# Designing a nanobody against a bacterial AAA+ ATPase domain-containing protein

Target sequence: MTKILKKYTIIPPELYVKRSADNQLQNIIDEMERPGYVLVARQMGKTNLLFNAKRELENDNRLFVYVDLSNTFEKERECYQNIVDLIIEPNENILRESIPEIISLRQLKLSPHQEYLKSLRIILNELQGDLIIILDEIDALRNCNYSDHIFAQIRSTYFARTNFPVLKKITYVLSGVIEPSDLIKDRNKSPFNIGEKIYLDDLLMRSI

Starting nanobody, numbered sequentially along the chain: EVQLVESGGGLVQAGGSLRLSCVASGIASLSLQMAWYRQPPGNERDWVATIFGSVTQYADSVKGRFTVSRDNAKNTLYLQMNSLEPEDTATYYCWDQQRDIWGQGTLVTVSS

Backbone model:
Amino acid sequence: MTKILKKYTIIPPELYVKRSADNQLQNIIDEMERPGYVLVARQMGKTNLLFNAKRELENDNRLFVYVDLSNTFEKERECYQNIVDLIIEPNENILRESIPEIISLRQLKLSPHQEYLKSLRIILNELQGDLIIILDEIDALRNCNYSDHIFAQIRSTYFARTNFPVLKKITYVLSGVIEPSDLIKDRNKSPFNIGEKIYLDDLLMRSI
Amino acid sequence: EVQLVESGGGLVQAGGSLRLSCVASGIASLSLQMAWYRQPPGNERDWVATIFGSVTQYADSVKGRFTVSRDNAKNTLYLQMNSLEPEDTATYYCWDQQRDIWGQGTLVTVSS
């Protein structure tokens, strides 16, 4: 078992063994009501959890976007624009009408938060289904002076649904190796307080 | 370190053509959104063209005459400039939107 697990960075679907975390994550994604988060020690198989969720749950009505935050940006706006670009780049054909609007939006000199939220609304108005944004390696944001703003923005997306119902079509999955108290200074703005912790058991693989 | 270097500028007669290149180094790929700007002598920097993936947009003053394109394998952004007019005289700059970096510029002079 252990030697076989080391053979694969990502376990093939026919060998993957579901854990209770896989069911938890599926329920969070099916509900679209709150963010999910996985904050566990390295080598607990969180990357396998996230990639298996994408390959099993993604369909024509459910788009997954994986964002690796380990390459941090100096400015908050750059971080947001990277997330938006990763949504659009592999999905350019189905998001074609959003692109000119986003280009124009980026010329308006809005605050980074306003630009990001409006970018999401543009995308979600065109997208036929739901959007799941996986933010991996979120502990890297600890080294950024804007980290609290990023986490506050994630949280505010869920409360903004009152005014912008299209935001019911997006949810976040947050992943890293550090405790929430080490990531965000203002607990009242923390997405971890409204989110669901995903409990991760040992990674397994089917016997051949 | 990421650097952008423009080339291909020069002196050209009105009605002529030039192709500008912007080569990026220090990165694996260009950002999804890239742009060309120009600064006419004594004036502010003006937007010329944007490419976002495969989608292009142009300033009204250059539509139909200029074409922006990219070659991701070469980390290179291009601007094909046709039917050049004296009003196109400027220093042309490449911009990587994601990284917010500019090249040094390449001078284009269009003589009547």
């Amino acid at each position: 078992m252990t030697k076989i697990l080391k053979k694969y960075t990502i376990i093939p679907p026919e060998l993957y063994v579901k854990r209770s975390a896989d069911n938890q994550l599926q329920n969070i994604i099916d509900e679209m009501e709150r963010p999910g988060y996985v904050l566990v020690a390295r080598q607990m198989g969180k990357t396998n959890l996230l990639f298996n969720a994408k390959r099993e749950l993604e369909n024509d009505n459910r788009l997954f976007v994986y964002v690796d935050l380990s390459n941090t940006f100096e400015k908050e706006r750059e971080c947001y624009q990277n997330i938006v670009d990763l949504i659009i780049e592999p999905n350019e054909n189905i998001l074609r009408e959003s692109i000119p609007e986003i280009i124009s939006l980026r010329q308006l000199k809005l605050s980074p938060h306003q630009e990001y939220l409006k970018s999401l609304r543009i995308i979600l108005n065109e997208l036929q289904g739901d959007l799941i944004i996986i933010l991996d390696e979120i502990d890297a944001l600890r080294n950024c002076n804007y980290s609290d703003h990023i986490f506050a923005q994630i949280r505010s997306t869920y409360f903004a649904r009152t005014n912008f119902p299209v935001l019911k079509k997006i949810t976040y999955v947050l992943s890293g190796v550090i405790e929430p108290s080490d990531l965000i200074k203002d607990r009242n703005k923390s997405p971890f307080n409204i989110g669901e912790k995903i409990y991760l058991d040992d990674l397994l693989m089917r016997s051949i | 370190e990421v650097q952008l270097v423009e080339s291909g500028g020069g002196l050209v007669q009105a009605g002529g053509s030039l192709r500008l290149s912007c080569v990026a180094s220090g990165i694996a790929s260009l950002s999804l959104q890239m742009a060309w700007y120009r600064q006419p002598p004594g004036n502010e920097r003006d937007w010329v063209a944007t490419i976002f993936g495969s989608v292009t947009q142009y300033a009204d003053s250059v539509k139909g005459r200029f074409t922006v394109s990219r070659d991701n394998a070469k980390n290179t952004l291009y601007l094909q400039m046709n039917s050049l007019e004296p009003e196109d005289t400027a220093t042309y700059y490449c911009w990587d939107q994601q990284r917010d970096i500019w090249g040094q510029g390449t001078l284009v002079t269009v003589s009547s």

All structures and outcomes here come from computation, not from experiment.

## F to N at position 52, S to N at position 54

How does the nanobody fare with two asparagines in CDR2?

It ranks far worse than the start, which remains the incumbent. Originally, F52 rests against target I88, I99 and I103, while S54 hydrogen-bonds to target E92 and R96. The variant cannot be placed reliably, perhaps because asparagine covers those isoleucines poorly, though either replacement could be responsible.

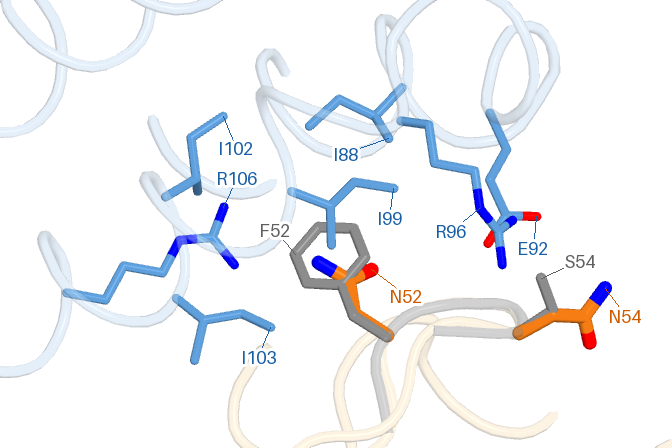
Replacements N52 and N54 overlaid on the earlier pose near target I88, E92 and I99, with old side chains gray, new ones orange and target residues blue. Only one of the repeated predictions is pictured each time, with dashes for its possible hydrogen bonds; the text counts only contacts that most of the models share.

## L to H at position 32

What does histidine do in CDR1?

It brings a large predicted loss. L32 lies against target D85 and E89, whereas the variant has no dependable binding pose. Despite its acidity, this spot may favor a nonpolar side chain.

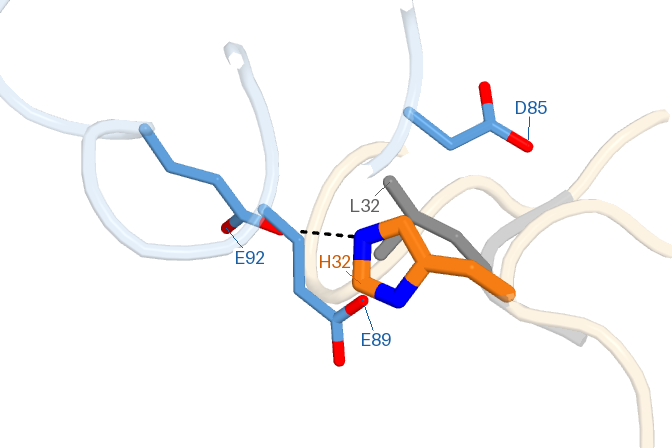
L to H at position 32, beside target D85 and E89.

## Q to E at position 97, D to R at position 100

What follows from rearranging the charges in CDR3?

The modelled interface improves, and both replacements carry forward. E97 keeps the hydrogen bond to target Q81 and touches target R106, to which Q97 was hydrogen-bonded. R100 trades a salt bridge with target K75 for contact with target E78, close to the target's similarly positive R77. These mixed changes do not clearly explain the gain.

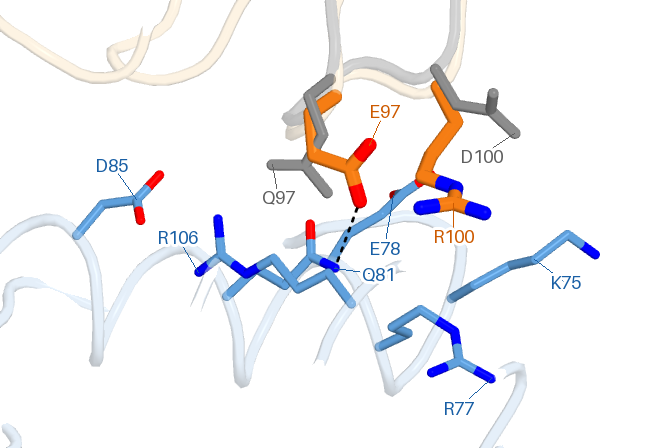
Replacements E97 and R100 among target K75, R77, E78, Q81 and R106.

## F to Y at position 52, G to L at position 53

How do an added hydroxyl and a new side chain affect CDR2?

The variant ranks better and becomes the incumbent. Y52 retains the contacts with target I88, I99 and I103 and adds a hydrogen bond to target D85. Where glycine only grazed target E92, L53 lies against target I88, E89 and E92. Either addition may help, although R100 loses contact with target E78.

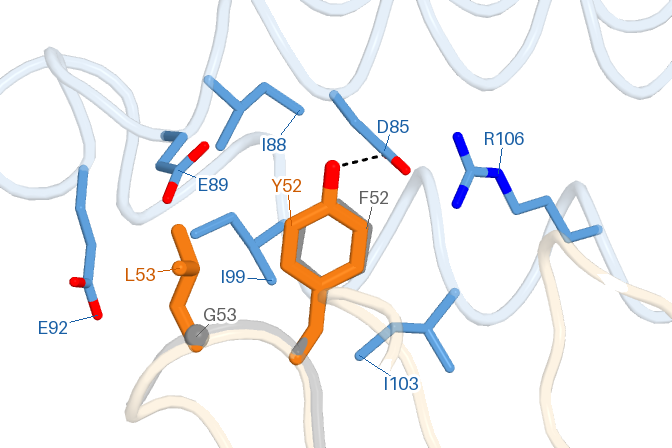
Replacements Y52 and L53 beside target D85, I88, E89 and E92.

## Y to P at position 52, R to L at position 99

What happens with proline in CDR2 and leucine in CDR3?

The variant scores far below the incumbent, with no trustworthy pose. R99 only brushed target E78, so removing the Y52 ring from the target's isoleucines seems the likelier cause. Proline may also distort the loop.

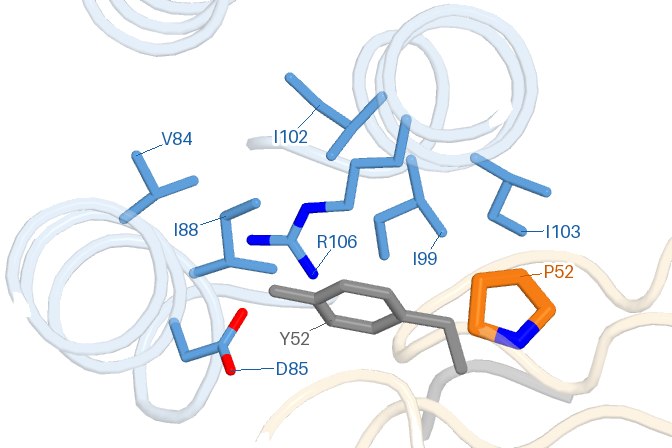
Y to P at position 52, overlaid on the earlier pose near target D85, I88 and I103.

## S to H at position 54, Q to Y at position 98

How do rings behave at these polar positions?

The modelled interaction gets much weaker. H54 still hydrogen-bonds to target E92 but lacks serine's backbone bond to it. Y98 touches target N82 without glutamine's hydrogen bond. Either lost bond could matter.

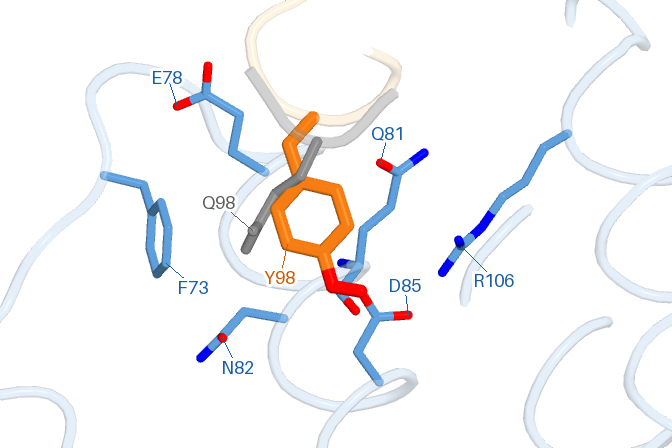
Q to Y at position 98, near target F73 and N82.

## R to F at position 100

What does an uncharged ring do here in CDR3?

The result is a predicted loss. F100 contacts target R77 and E78 and removes the positive charge that R100 held beside target R77. That looks helpful, so the contacts leave the loss unexplained.

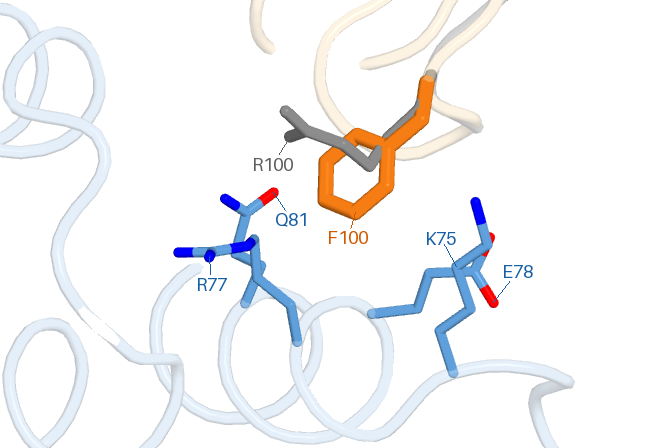
R to F at position 100, beside target R77 and E78.

## L to I at position 53, S to Y at position 54

How does CDR2 respond to different branching and another ring?

The modelled interface deteriorates sharply. I53 meets the same target residues as leucine. Y54 lies against target E92 and R96 and hydrogen-bonds to the latter, but loses serine's bonds to the former, a plausible cost. Elsewhere, Q98 reaches target F73 and Q57 stops packing against target P100.

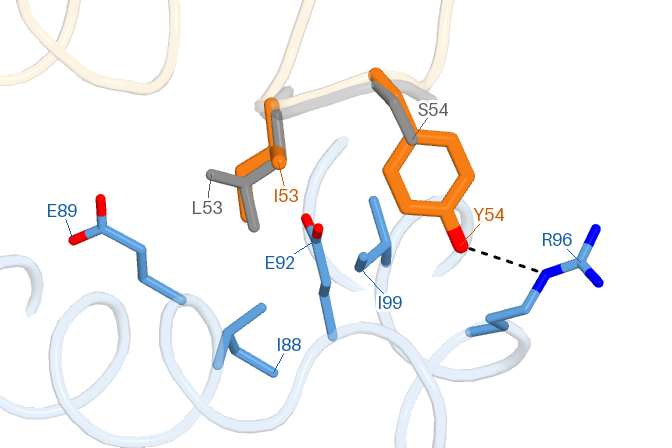
Replacements I53 and Y54 beside target I88, E92 and R96.

## S to G at position 54, R to K at position 100

What comes of pairing glycine in CDR2 with lysine in CDR3?

This variant ranks worse. G54 gives up the hydrogen bonds to target E92, and neighboring L53 slips off target I88. K100 leaves target R77, touching target E78 and bonding to target Q81, while Q57 bonds to target S104. The new contacts apparently do not compensate.

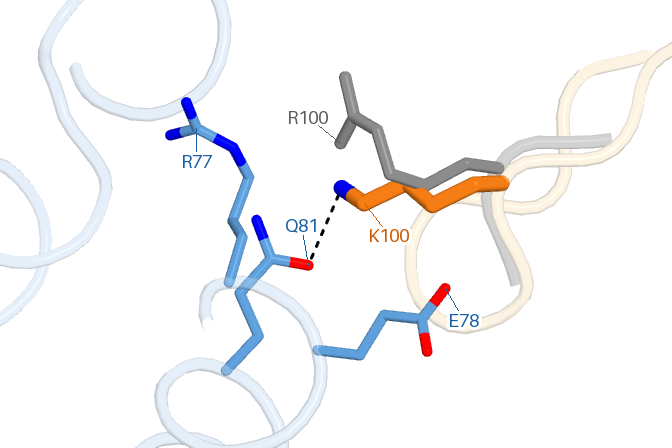
R to K at position 100, near target R77, E78 and Q81.

## T to E at position 50, S to T at position 54

How do an acid and an extra methyl group sit in CDR2?

Together they score below the incumbent. E50 stays against target I103 and adds a hydrogen bond to target Q107, while T54 keeps the bonds to target E92 and adds one to target R96. The contacts offer no clear explanation, though placing a charge beside isoleucine may be costly.

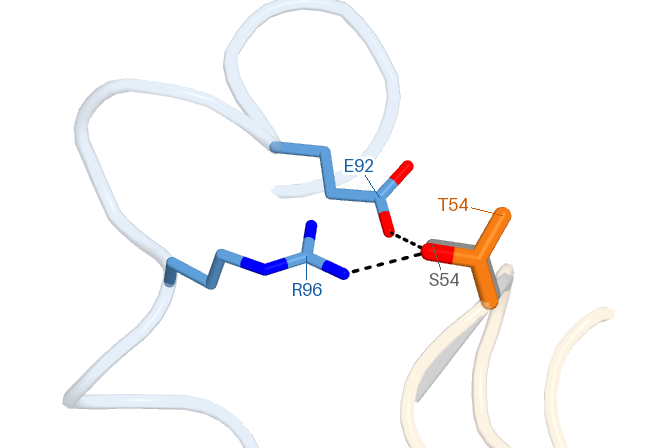
S to T at position 54, beside target E92 and R96.

## L to R at position 53, V to I at position 55

What happens when CDR2 takes on positive charge and bulk?

The predicted loss is large. R53 forms salt bridges with target E89 and E92 but abandons target I88. I55 keeps target I99, exchanging target R96 and P100 for E92. Hydrogen bonds from S54 to target E92 and from Q98 to target N82 also disappear, so the disruption may outweigh the charge pairing.

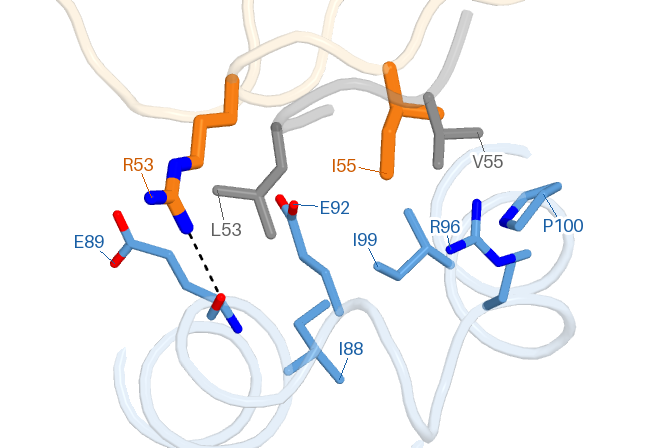
Replacements R53 and I55 among target I88, E89, E92 and I99.

## L to F at position 32, E to Q at position 97

How does a ring in CDR1 combine with the original glutamine in CDR3?

The modelled interaction gets weaker. F32 touches target D85 and E89 as leucine does. Q97 holds the bond to target Q81 but loses contact with target R106. Glutamate may suit that positive neighbor better, although its effect is not isolated.

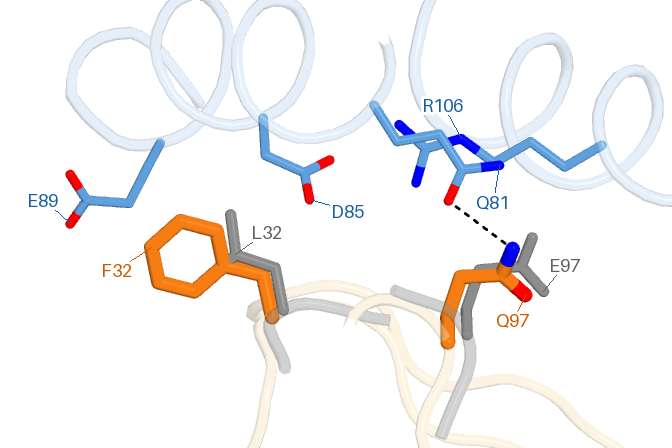
Replacements F32 and Q97 near target Q81, D85, E89 and R106.

## Q to Y at position 57, Q to H at position 98

What if both glutamines become aromatic?

The variant ranks far worse. Q57 hydrogen-bonds to the backbone of target P100 and rests against target P100 and I103, whereas Y57 makes no lasting contact. H98 touches target F73, E78 and N82 but drops the hydrogen bond to the last. Both replacements may contribute.

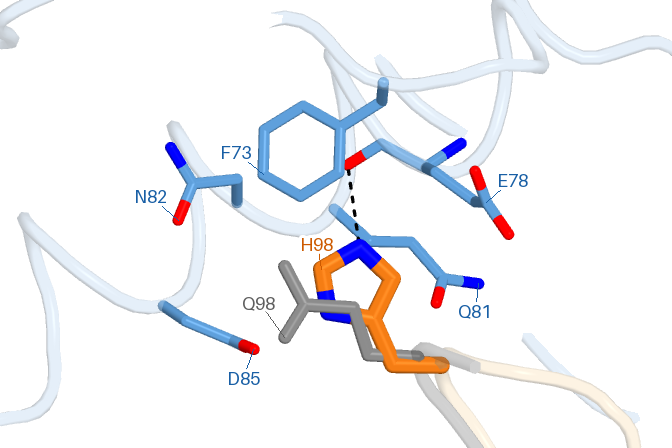
Q to H at position 98, beside target F73, E78 and N82.

## S to G at position 54

What does glycine do on its own?

The modelled interface deteriorates. Serine's backbone and side-chain bonds to target E92 vanish, and G54 finds no stable contact. This single replacement suggests that serine helps hold CDR2 against the target helix.

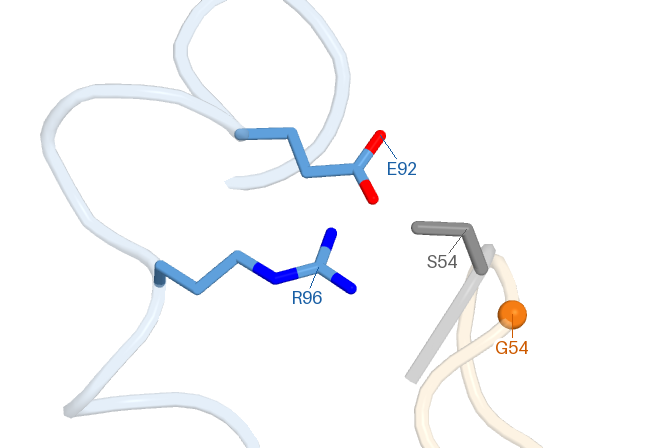
S to G at position 54, near target E92 and R96.

## Y to Q at position 52, L to G at position 53

How does CDR2 fare with smaller residues here?

The variant scores far below the incumbent, and its placement is uncertain. It removes both the ring covering target I88, I99 and I103 and the adjacent leucine, which again suggests that hydrophobic coverage matters.

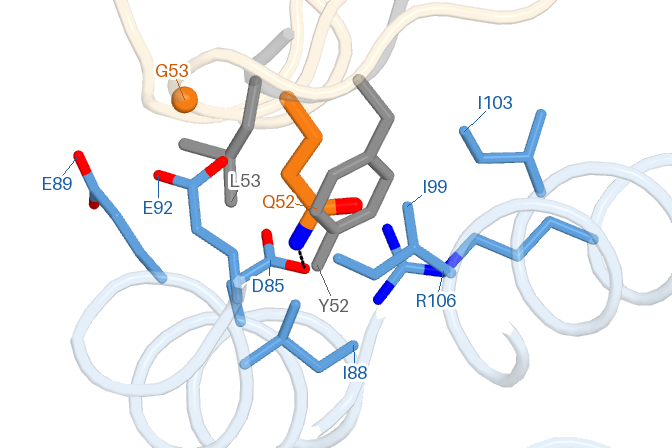
Replacements Q52 and G53 near target I88, I99 and I103.

## Q to I at position 57

What does a branched, nonpolar side chain change?

The ranking stays about level, and the incumbent stands. I57 keeps contact with target I103 but neither touches nor bonds to target P100, so those interactions appear dispensable.

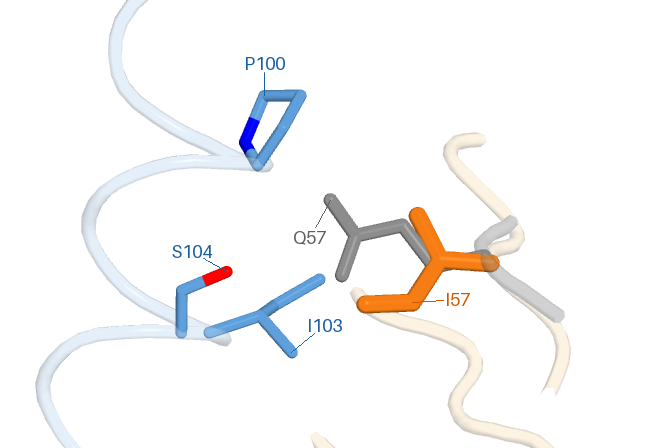
Q to I at position 57, near target P100 and I103.

## L to M at position 32, Q to L at position 57

What follows from methionine in CDR1 and leucine in CDR2?

The prediction is essentially unchanged, and neither is kept. M32 preserves the contacts with target D85 and E89. L57 lies against target P100 and I103 without glutamine's hydrogen bond. Both positions seem to tolerate nonpolar chains of similar size.

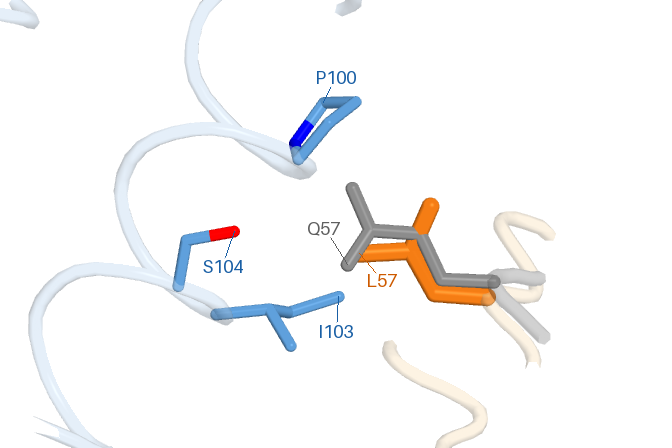
Q to L at position 57, near target P100 and I103.

## Q to L at position 98

How does leucine compare with glutamine in CDR3?

It yields a predicted gain and joins the incumbent. L98 exchanges the hydrogen bond to target N82 for packing against target F73, E78, Q81 and N82. Y52 also settles against target D85, and R100 against target E78. Leucine probably suits the target's aromatic ring and the carbon portions of its polar neighbors. Tyrosine and histidine may fit less well, but each came with another replacement.

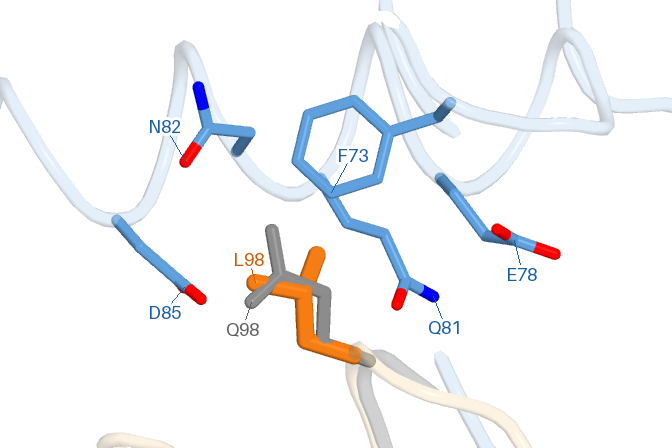
Q to L at position 98, among target F73, E78, Q81 and N82.

## What this target wants from a binder

The best design carries Y52, L53, E97, L98 and R100 and ranks far better than the start, with a confidently predicted interface.

Its sequence: EVQLVESGGGLVQAGGSLRLSCVASGIASLSLQMAWYRQPPGNERDWVATIYLSVTQYADSVKGRFTVSRDNAKNTLYLQMNSLEPEDTATYYCWDELRRIWGQGTLVTVSS

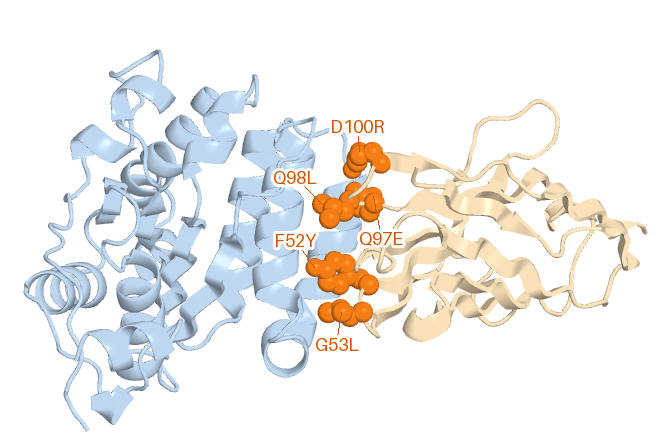
The whole complex, with the target pale blue, the nanobody pale orange and side chains that differ from the start as orange spheres.

In CDR2, the predictions favor an aromatic residue at position 52 over target I88, I99 and I103, with tyrosine also bonding to target D85. They favor leucine beside it at position 53 and a small serine at position 54, hydrogen-bonded to target E92.

In CDR3, they favor leucine at position 98 against target F73, together with E97 near target Q81 and R106, and R100 near target E78. Position 32 appears to accept leucine or methionine, and position 57 glutamine, isoleucine or leucine.

The predictions argue against histidine at position 32, glycine at position 54 and phenylalanine at position 100. Paired replacements also caution against removing the ring at position 52 or adding one at position 54 or 57. Extra hydrogen bonds and salt bridges do not by themselves ensure a stronger modelled interaction.